The target is a thermonuclease family protein from Streptosporangiaceae: MYAATVAKVVDGDTLDLVVDLGFGTSHKIRARLVGVYAPELGAAEGKGEQAAEFTRAWAAEHGPVLTVRTFRDRKERYGRYLATITSADGASLGEALVAAGHATTAP

The starting design is a minibinder of 73 residues: SNSDYYSPILHPLMEVRQEFDDKYGPEIGKAIHRFFLERIKKIPGYEKMSMEEAERLAAKIVAEFMEERRKQQ

The site lies across several target strands and their adjoining loops. The strands present the nonpolar and aromatic side chains of Y2, L21, I29 and Y81 among polar ones such as D16, T25, H27 and K28, and the loops add F23, R72 and Y78. The binder meets this surface with its N-terminal loop and three helices.

All structures and effects on binding described here are computed, reflecting a prediction model's assessment of the interface, and none is measured. Each candidate carries one or more binder replacements and is compared with the working design, the best one so far, from which it is made.

The first candidate, M51T in helix 3, scores level with the starting design. Binder M51 only grazes target R72, whereas the shorter threonine rests against target Y78. The new contact brings no evident advantage, and methionine stays.

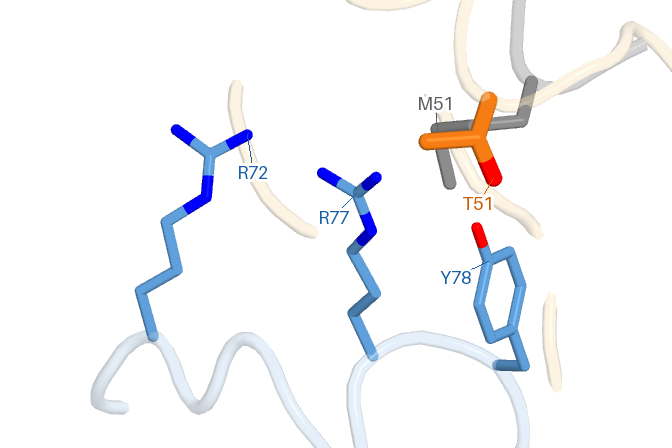
M51T is shown near target R72, R77 and Y78, with the old side chain gray, the new one orange and target residues blue. The close-ups each come from a single predicted structure, whose polar contacts are dashed; the text counts only contacts that most of the models share.

Combining L10I, M14W and D21E in helix 1 gives a poorer predicted binder. In the working design, L10 lies against target H27 and Y81, M14 against target Y2, T70 and Y81, and D21 hardly reaches target M1. The candidate cannot be placed reliably. Tryptophan may be too bulky for the space methionine fills, but its effect is not isolated.

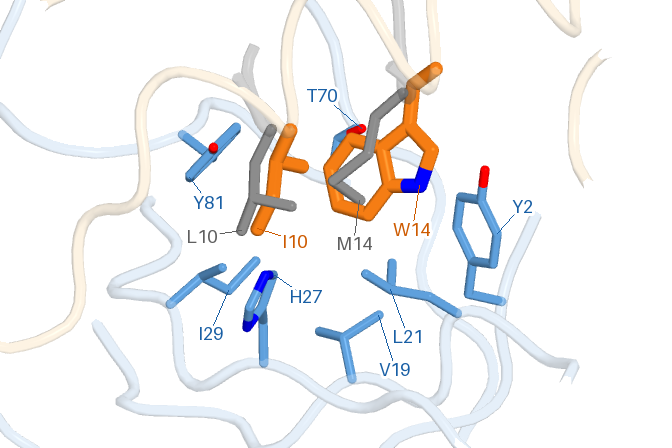
M14W and L10I are shown among target Y2, L21, H27, T70 and Y81.

A candidate with D4E, Y5R and R17E ranks lower. Binder Y5, in the N-terminal loop, sits against target D16, K28 and I29, while D4 and R17 only brush target K28 and Y2, respectively. Loss of the aromatic ring is a plausible cause, although the candidate has no dependable pose to support this.

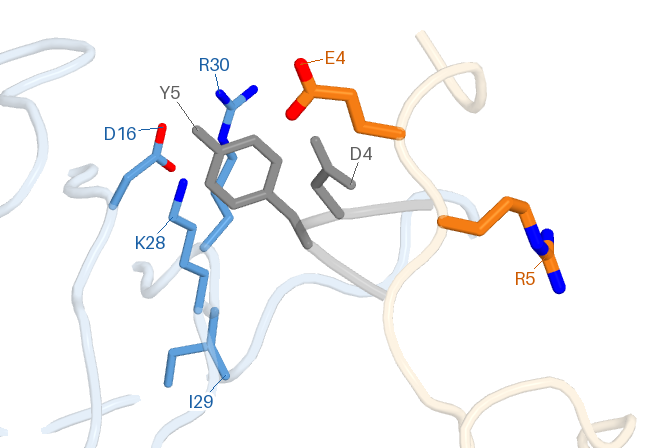
Y5R and D4E are shown with target D16, K28, I29 and R30, the candidate overlaid on the earlier design's pose.

H11N in helix 1 leaves the ranking essentially unchanged and is not adopted. Asparagine lies against target Y81 as histidine does, which suggests that this contact does not require a ring.

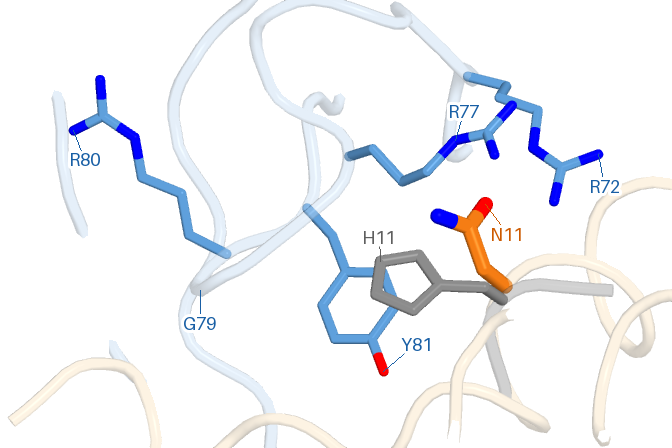
H11N is shown beside target R72, G79 and Y81.

Together, D4E, H11D and E38L score above the starting design, and this candidate becomes the working design. Where H11 simply rested on target Y81, D11 hydrogen bonds to target H27, Y81 and the G79 backbone, and touches Y78. In helix 2, L38 reaches target F23, whereas E38 had no stable partner. Position 4 remains at the fringe of target K28.

The pose also shifts: binder Y5 exchanges packing on target D16 and K28 for V18, S26 and a backbone hydrogen bond with K28, and binder Y6 leaves target G79. A carboxylate among hydrogen bond donors and a leucine beside a phenyl ring both make chemical sense, but neither can be credited alone.

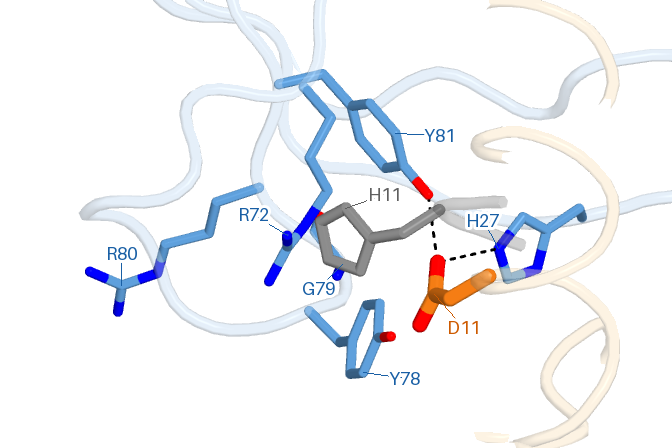
H11D is shown with target H27, Y78, G79 and Y81.

L10I alone is predicted to weaken binding. Binder L10 spans target L21, T25 and H27, and isoleucine keeps L21 and H27 but loses T25. Binder Y5 also moves back toward its earlier contacts. Since the two side chains are the same size, the likely issue is shape, with isoleucine branching closer to the backbone.

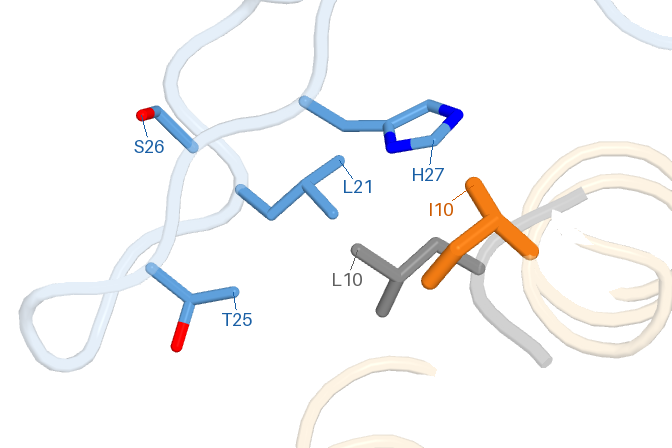
L10I is shown against target L21, T25, S26 and H27.

E55Q in helix 3 ranks higher and is carried forward. Binder E55 hydrogen bonds to target Y78, while the neutral glutamine packs against that residue. Elsewhere, a salt bridge between binder E19 and target R74 disappears. These contacts do not readily explain the gain.

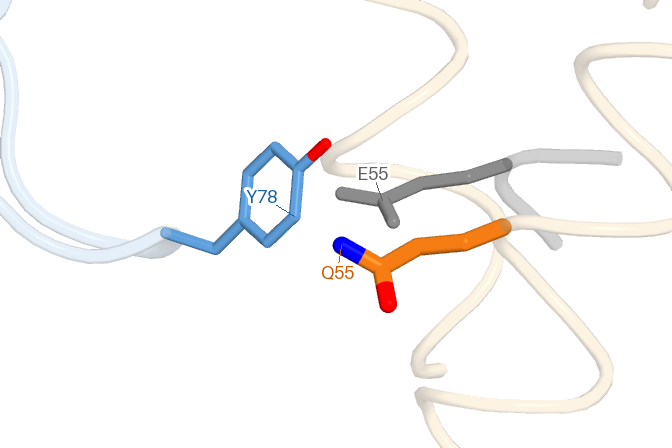
E55Q is shown next to target Y78.

With L13W, M14V and E15Y, the candidate scores far below the working design. Binder L13 is marginal to target L21, but M14 nestles among target Y2, L21, H27, T70 and Y81, and E15 forms a salt bridge with target R72 and a hydrogen bond with Y78. No reliable pose emerges for the candidate. Valine may underfill the methionine site, and tyrosine removes the charge that pairs with R72, so several causes are possible.

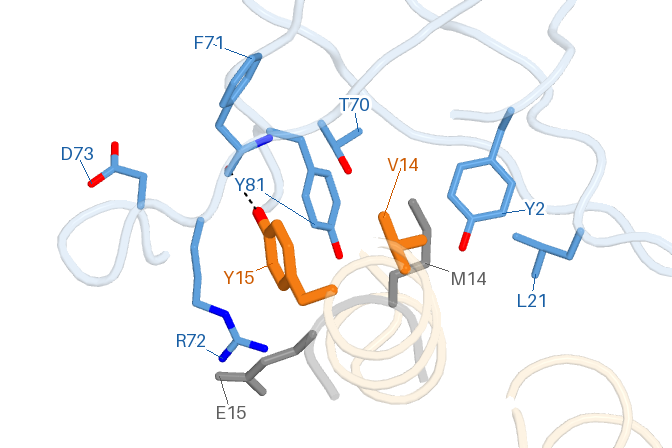
M14V and E15Y are shown among target Y2, L21, T70, R72 and Y81.

L10T makes a much poorer predicted binder. Threonine touches and hydrogen bonds to target H27 but gives up leucine's contacts with L21 and T25. Next to it, binder D11 loses its hydrogen bonds to target H27 and G79 and its packing on Y78. A small polar side chain apparently cannot stand in for the nonpolar coverage, and it may disturb its neighbor as well.

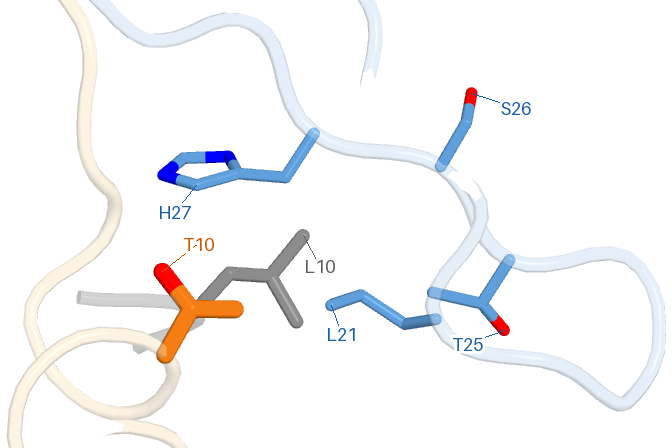
L10T is shown with target L21, T25, S26 and H27.

The pair E4D and Q18H ranks lower. In helix 1, Q18 lies on target F71 and hydrogen bonds to the R72 backbone. Histidine keeps F71 but turns to target R69 for packing and a hydrogen bond. At position 4, the shorter aspartate loses even the glancing contact with target K28. Either replacement could account for the decline.

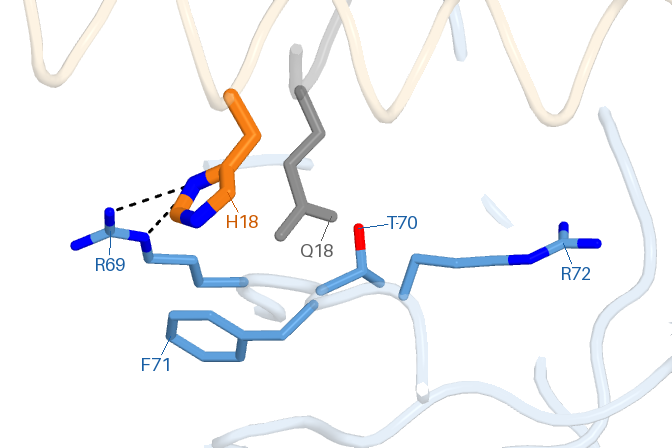
Q18H is shown near target R69, T70, F71 and R72.

Q18A with M51W is predicted to strengthen binding, and both enter the working design. Alanine retains the contact with target F71 without the hydrogen bond to R72, and W51 only skims target Y78, on which M51 was packed.

The new contacts appear elsewhere. Binder E4 forms a salt bridge with target K28, and binder Y5 packs against and hydrogen bonds to target D16. Meanwhile, binder D11 loses its bond to target G79 and binder M14 leaves target T70. The smaller residue at position 18 may let the binder settle differently, although the two replacements are not separated here.

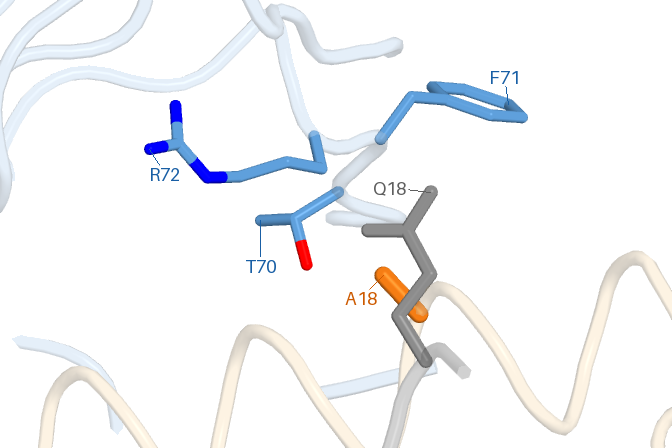
Q18A is shown beside target T70, F71 and R72.

W51E scores about the same as the working design, so tryptophan remains. Glutamate has no persistent target contact in place of the faint one with Y78, and binder D11 regains its bond to the target G79 backbone. Tolerance of such different side chains suggests that position 51 contributes little.

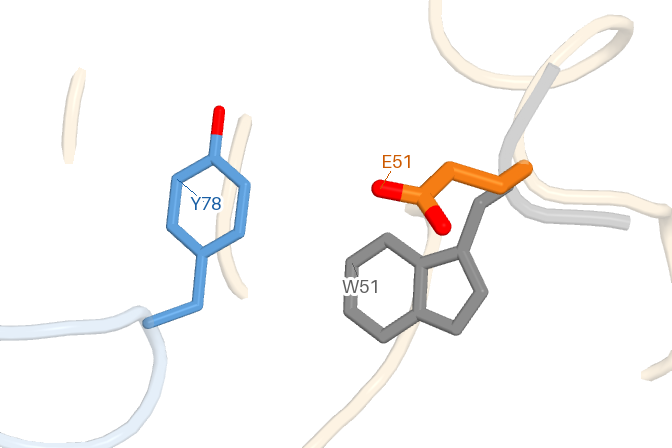
W51E is shown with target Y78.

L10M ranks far lower. Like isoleucine, methionine touches target L21 and H27 but misses T25. Other losses include the hydrogen bond from binder Y5 to target D16, and the packing of binder D11 on target H27 and binder K41 on target F23. Hydrophobicity alone thus seems insufficient at position 10, where each alternative tried lacks leucine's contact with T25.

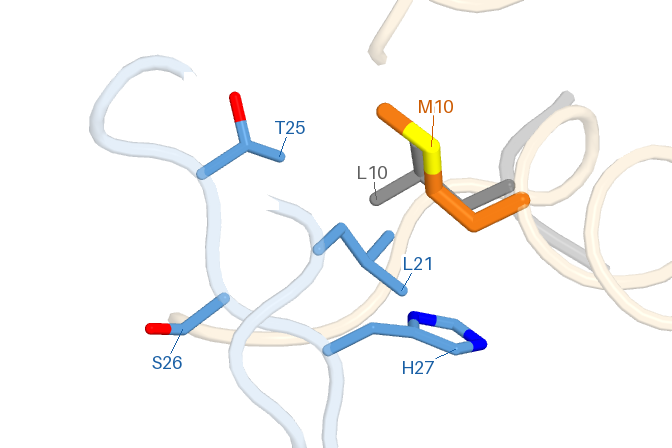
L10M is shown against target L21, T25, S26 and H27.

On its own, Y5R is predicted to weaken binding greatly. Tyrosine lies across target D16, K28 and I29 and hydrogen bonds to D16, whereas arginine makes only fleeting contact with S26, H27 and K28. The salt bridge from binder E4 to target K28 is lost, as is the packing of binder Y6 on target Y78 and binder D11 on target H27. The ring probably anchors the loop, a role that a flexible positive side chain near K28 would fill poorly.

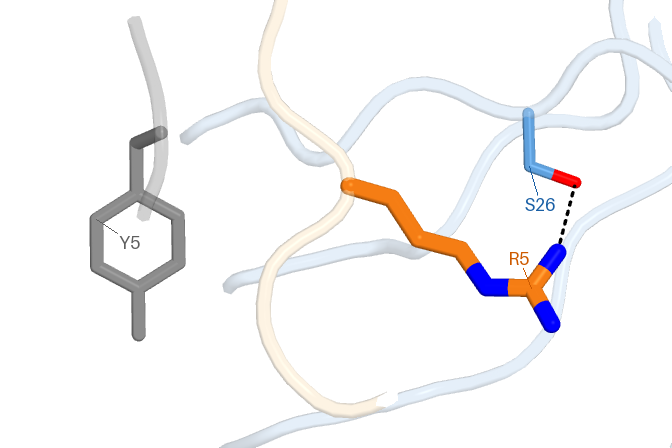
Y5R is shown near target S26, with the old binder superimposed on the new pose.

A candidate carrying Y46N and Q55L scores far below the working design. In the current pose, binder Q55 hydrogen bonds to target Y78, and the binder loop residue Y46 just reaches target T25. Neither new side chain holds a target contact. Leucine cannot supply the hydrogen bond, and removing tyrosine might also unsettle the binder's own fold, but the two effects cannot be told apart.

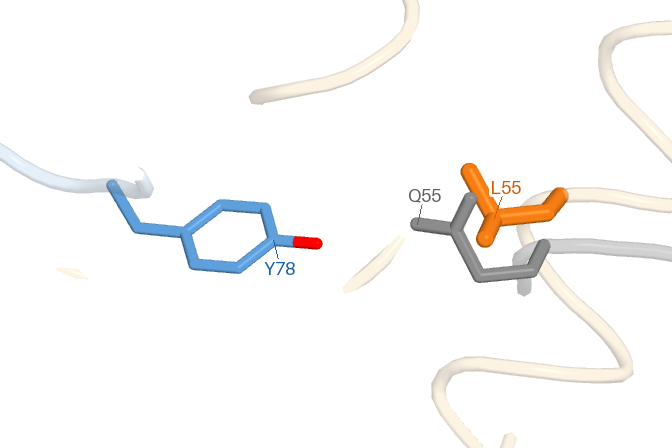
Q55L is shown beside target Y78.

E4T and D21V together yield a much poorer predicted binder. Threonine loses the salt bridge with target K28, and valine loses the marginal contact of binder D21 with target R69. Binder L10 also parts from target T25, and binder A18 from target F71. The missing charge pair is the most direct explanation, though D21V may contribute.

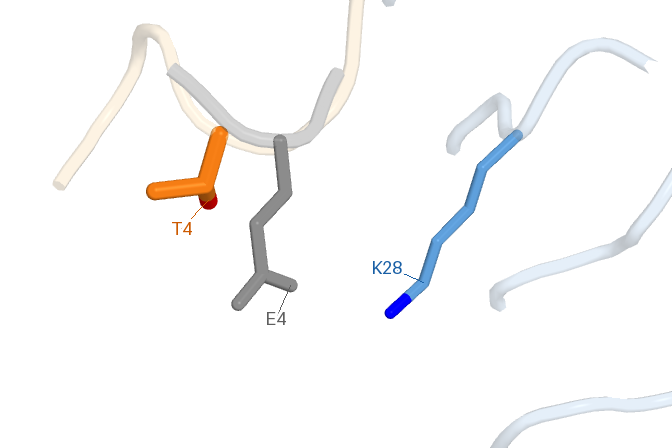
E4T is shown with target K28.

Y5I combined with M14Y ranks far lower. In the working design, Y5 engages target D16, K28 and I29, and M14 fits among target Y2, L21, H27, I29 and Y81. The candidate's placement is too uncertain to assign contacts. Isoleucine lacks the ring and hydroxyl of Y5, and a rigid tyrosine may not fit where methionine can bend, so either could be responsible.

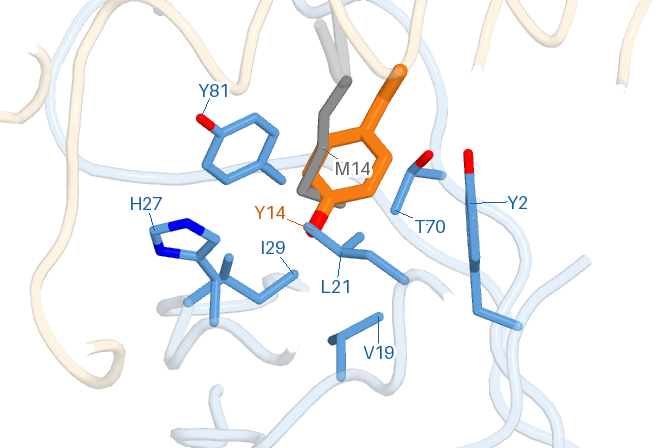
M14Y is shown among target Y2, L21, H27, I29 and Y81.

The best design overall carries D4E, H11D, Q18A, E38L, M51W and E55Q: SNSEYYSPILDPLMEVRAEFDDKYGPEIGKAIHRFFLLRIKKIPGYEKMSWEEAQRLAAKIVAEFMEERRKQQ

It ranks far higher than the starting design, and its interface is predicted with confidence.

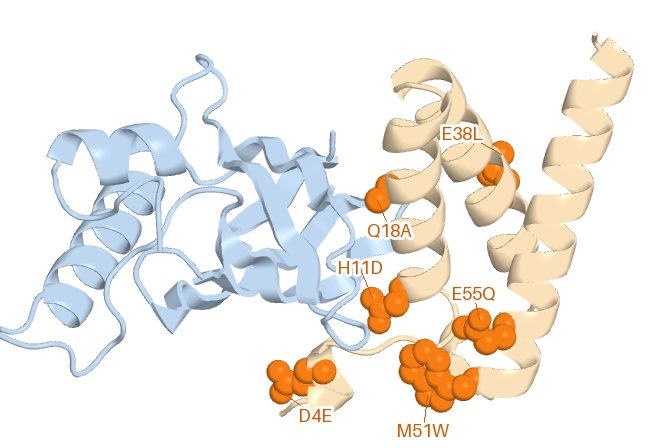
The whole final complex is shown with the target pale blue, the binder pale orange and the side chains that differ from the start as orange spheres.

For this target, the predictions favor a closely fitted nonpolar center on helix 1. Binder position 10 calls for leucine across target L21, T25 and H27, and a flexible methionine at 14 suits the space between target Y2 and Y81. In the binder's loop, tyrosine at 5 is favored against target D16, K28 and I29. Helix 2 covers target L21, F23 and T25 through H33, R34, L37, L38 and K41, although none of these is tested individually.

Around this center, the favored design pairs binder E4 with target K28, binder E15 with target R72, and binder D11 with target H27 and Y81. Glutamine is preferred to glutamate at 55 beside target Y78, alanine suffices at 18 against target F71, and position 51 is permissive. The predictions argue most directly against isoleucine, threonine or methionine at 10 and arginine at 5. On the weaker evidence of combined replacements, they also discourage aromatic residues or valine at 14, removal of the acid at 4 or 15, and leucine at 55.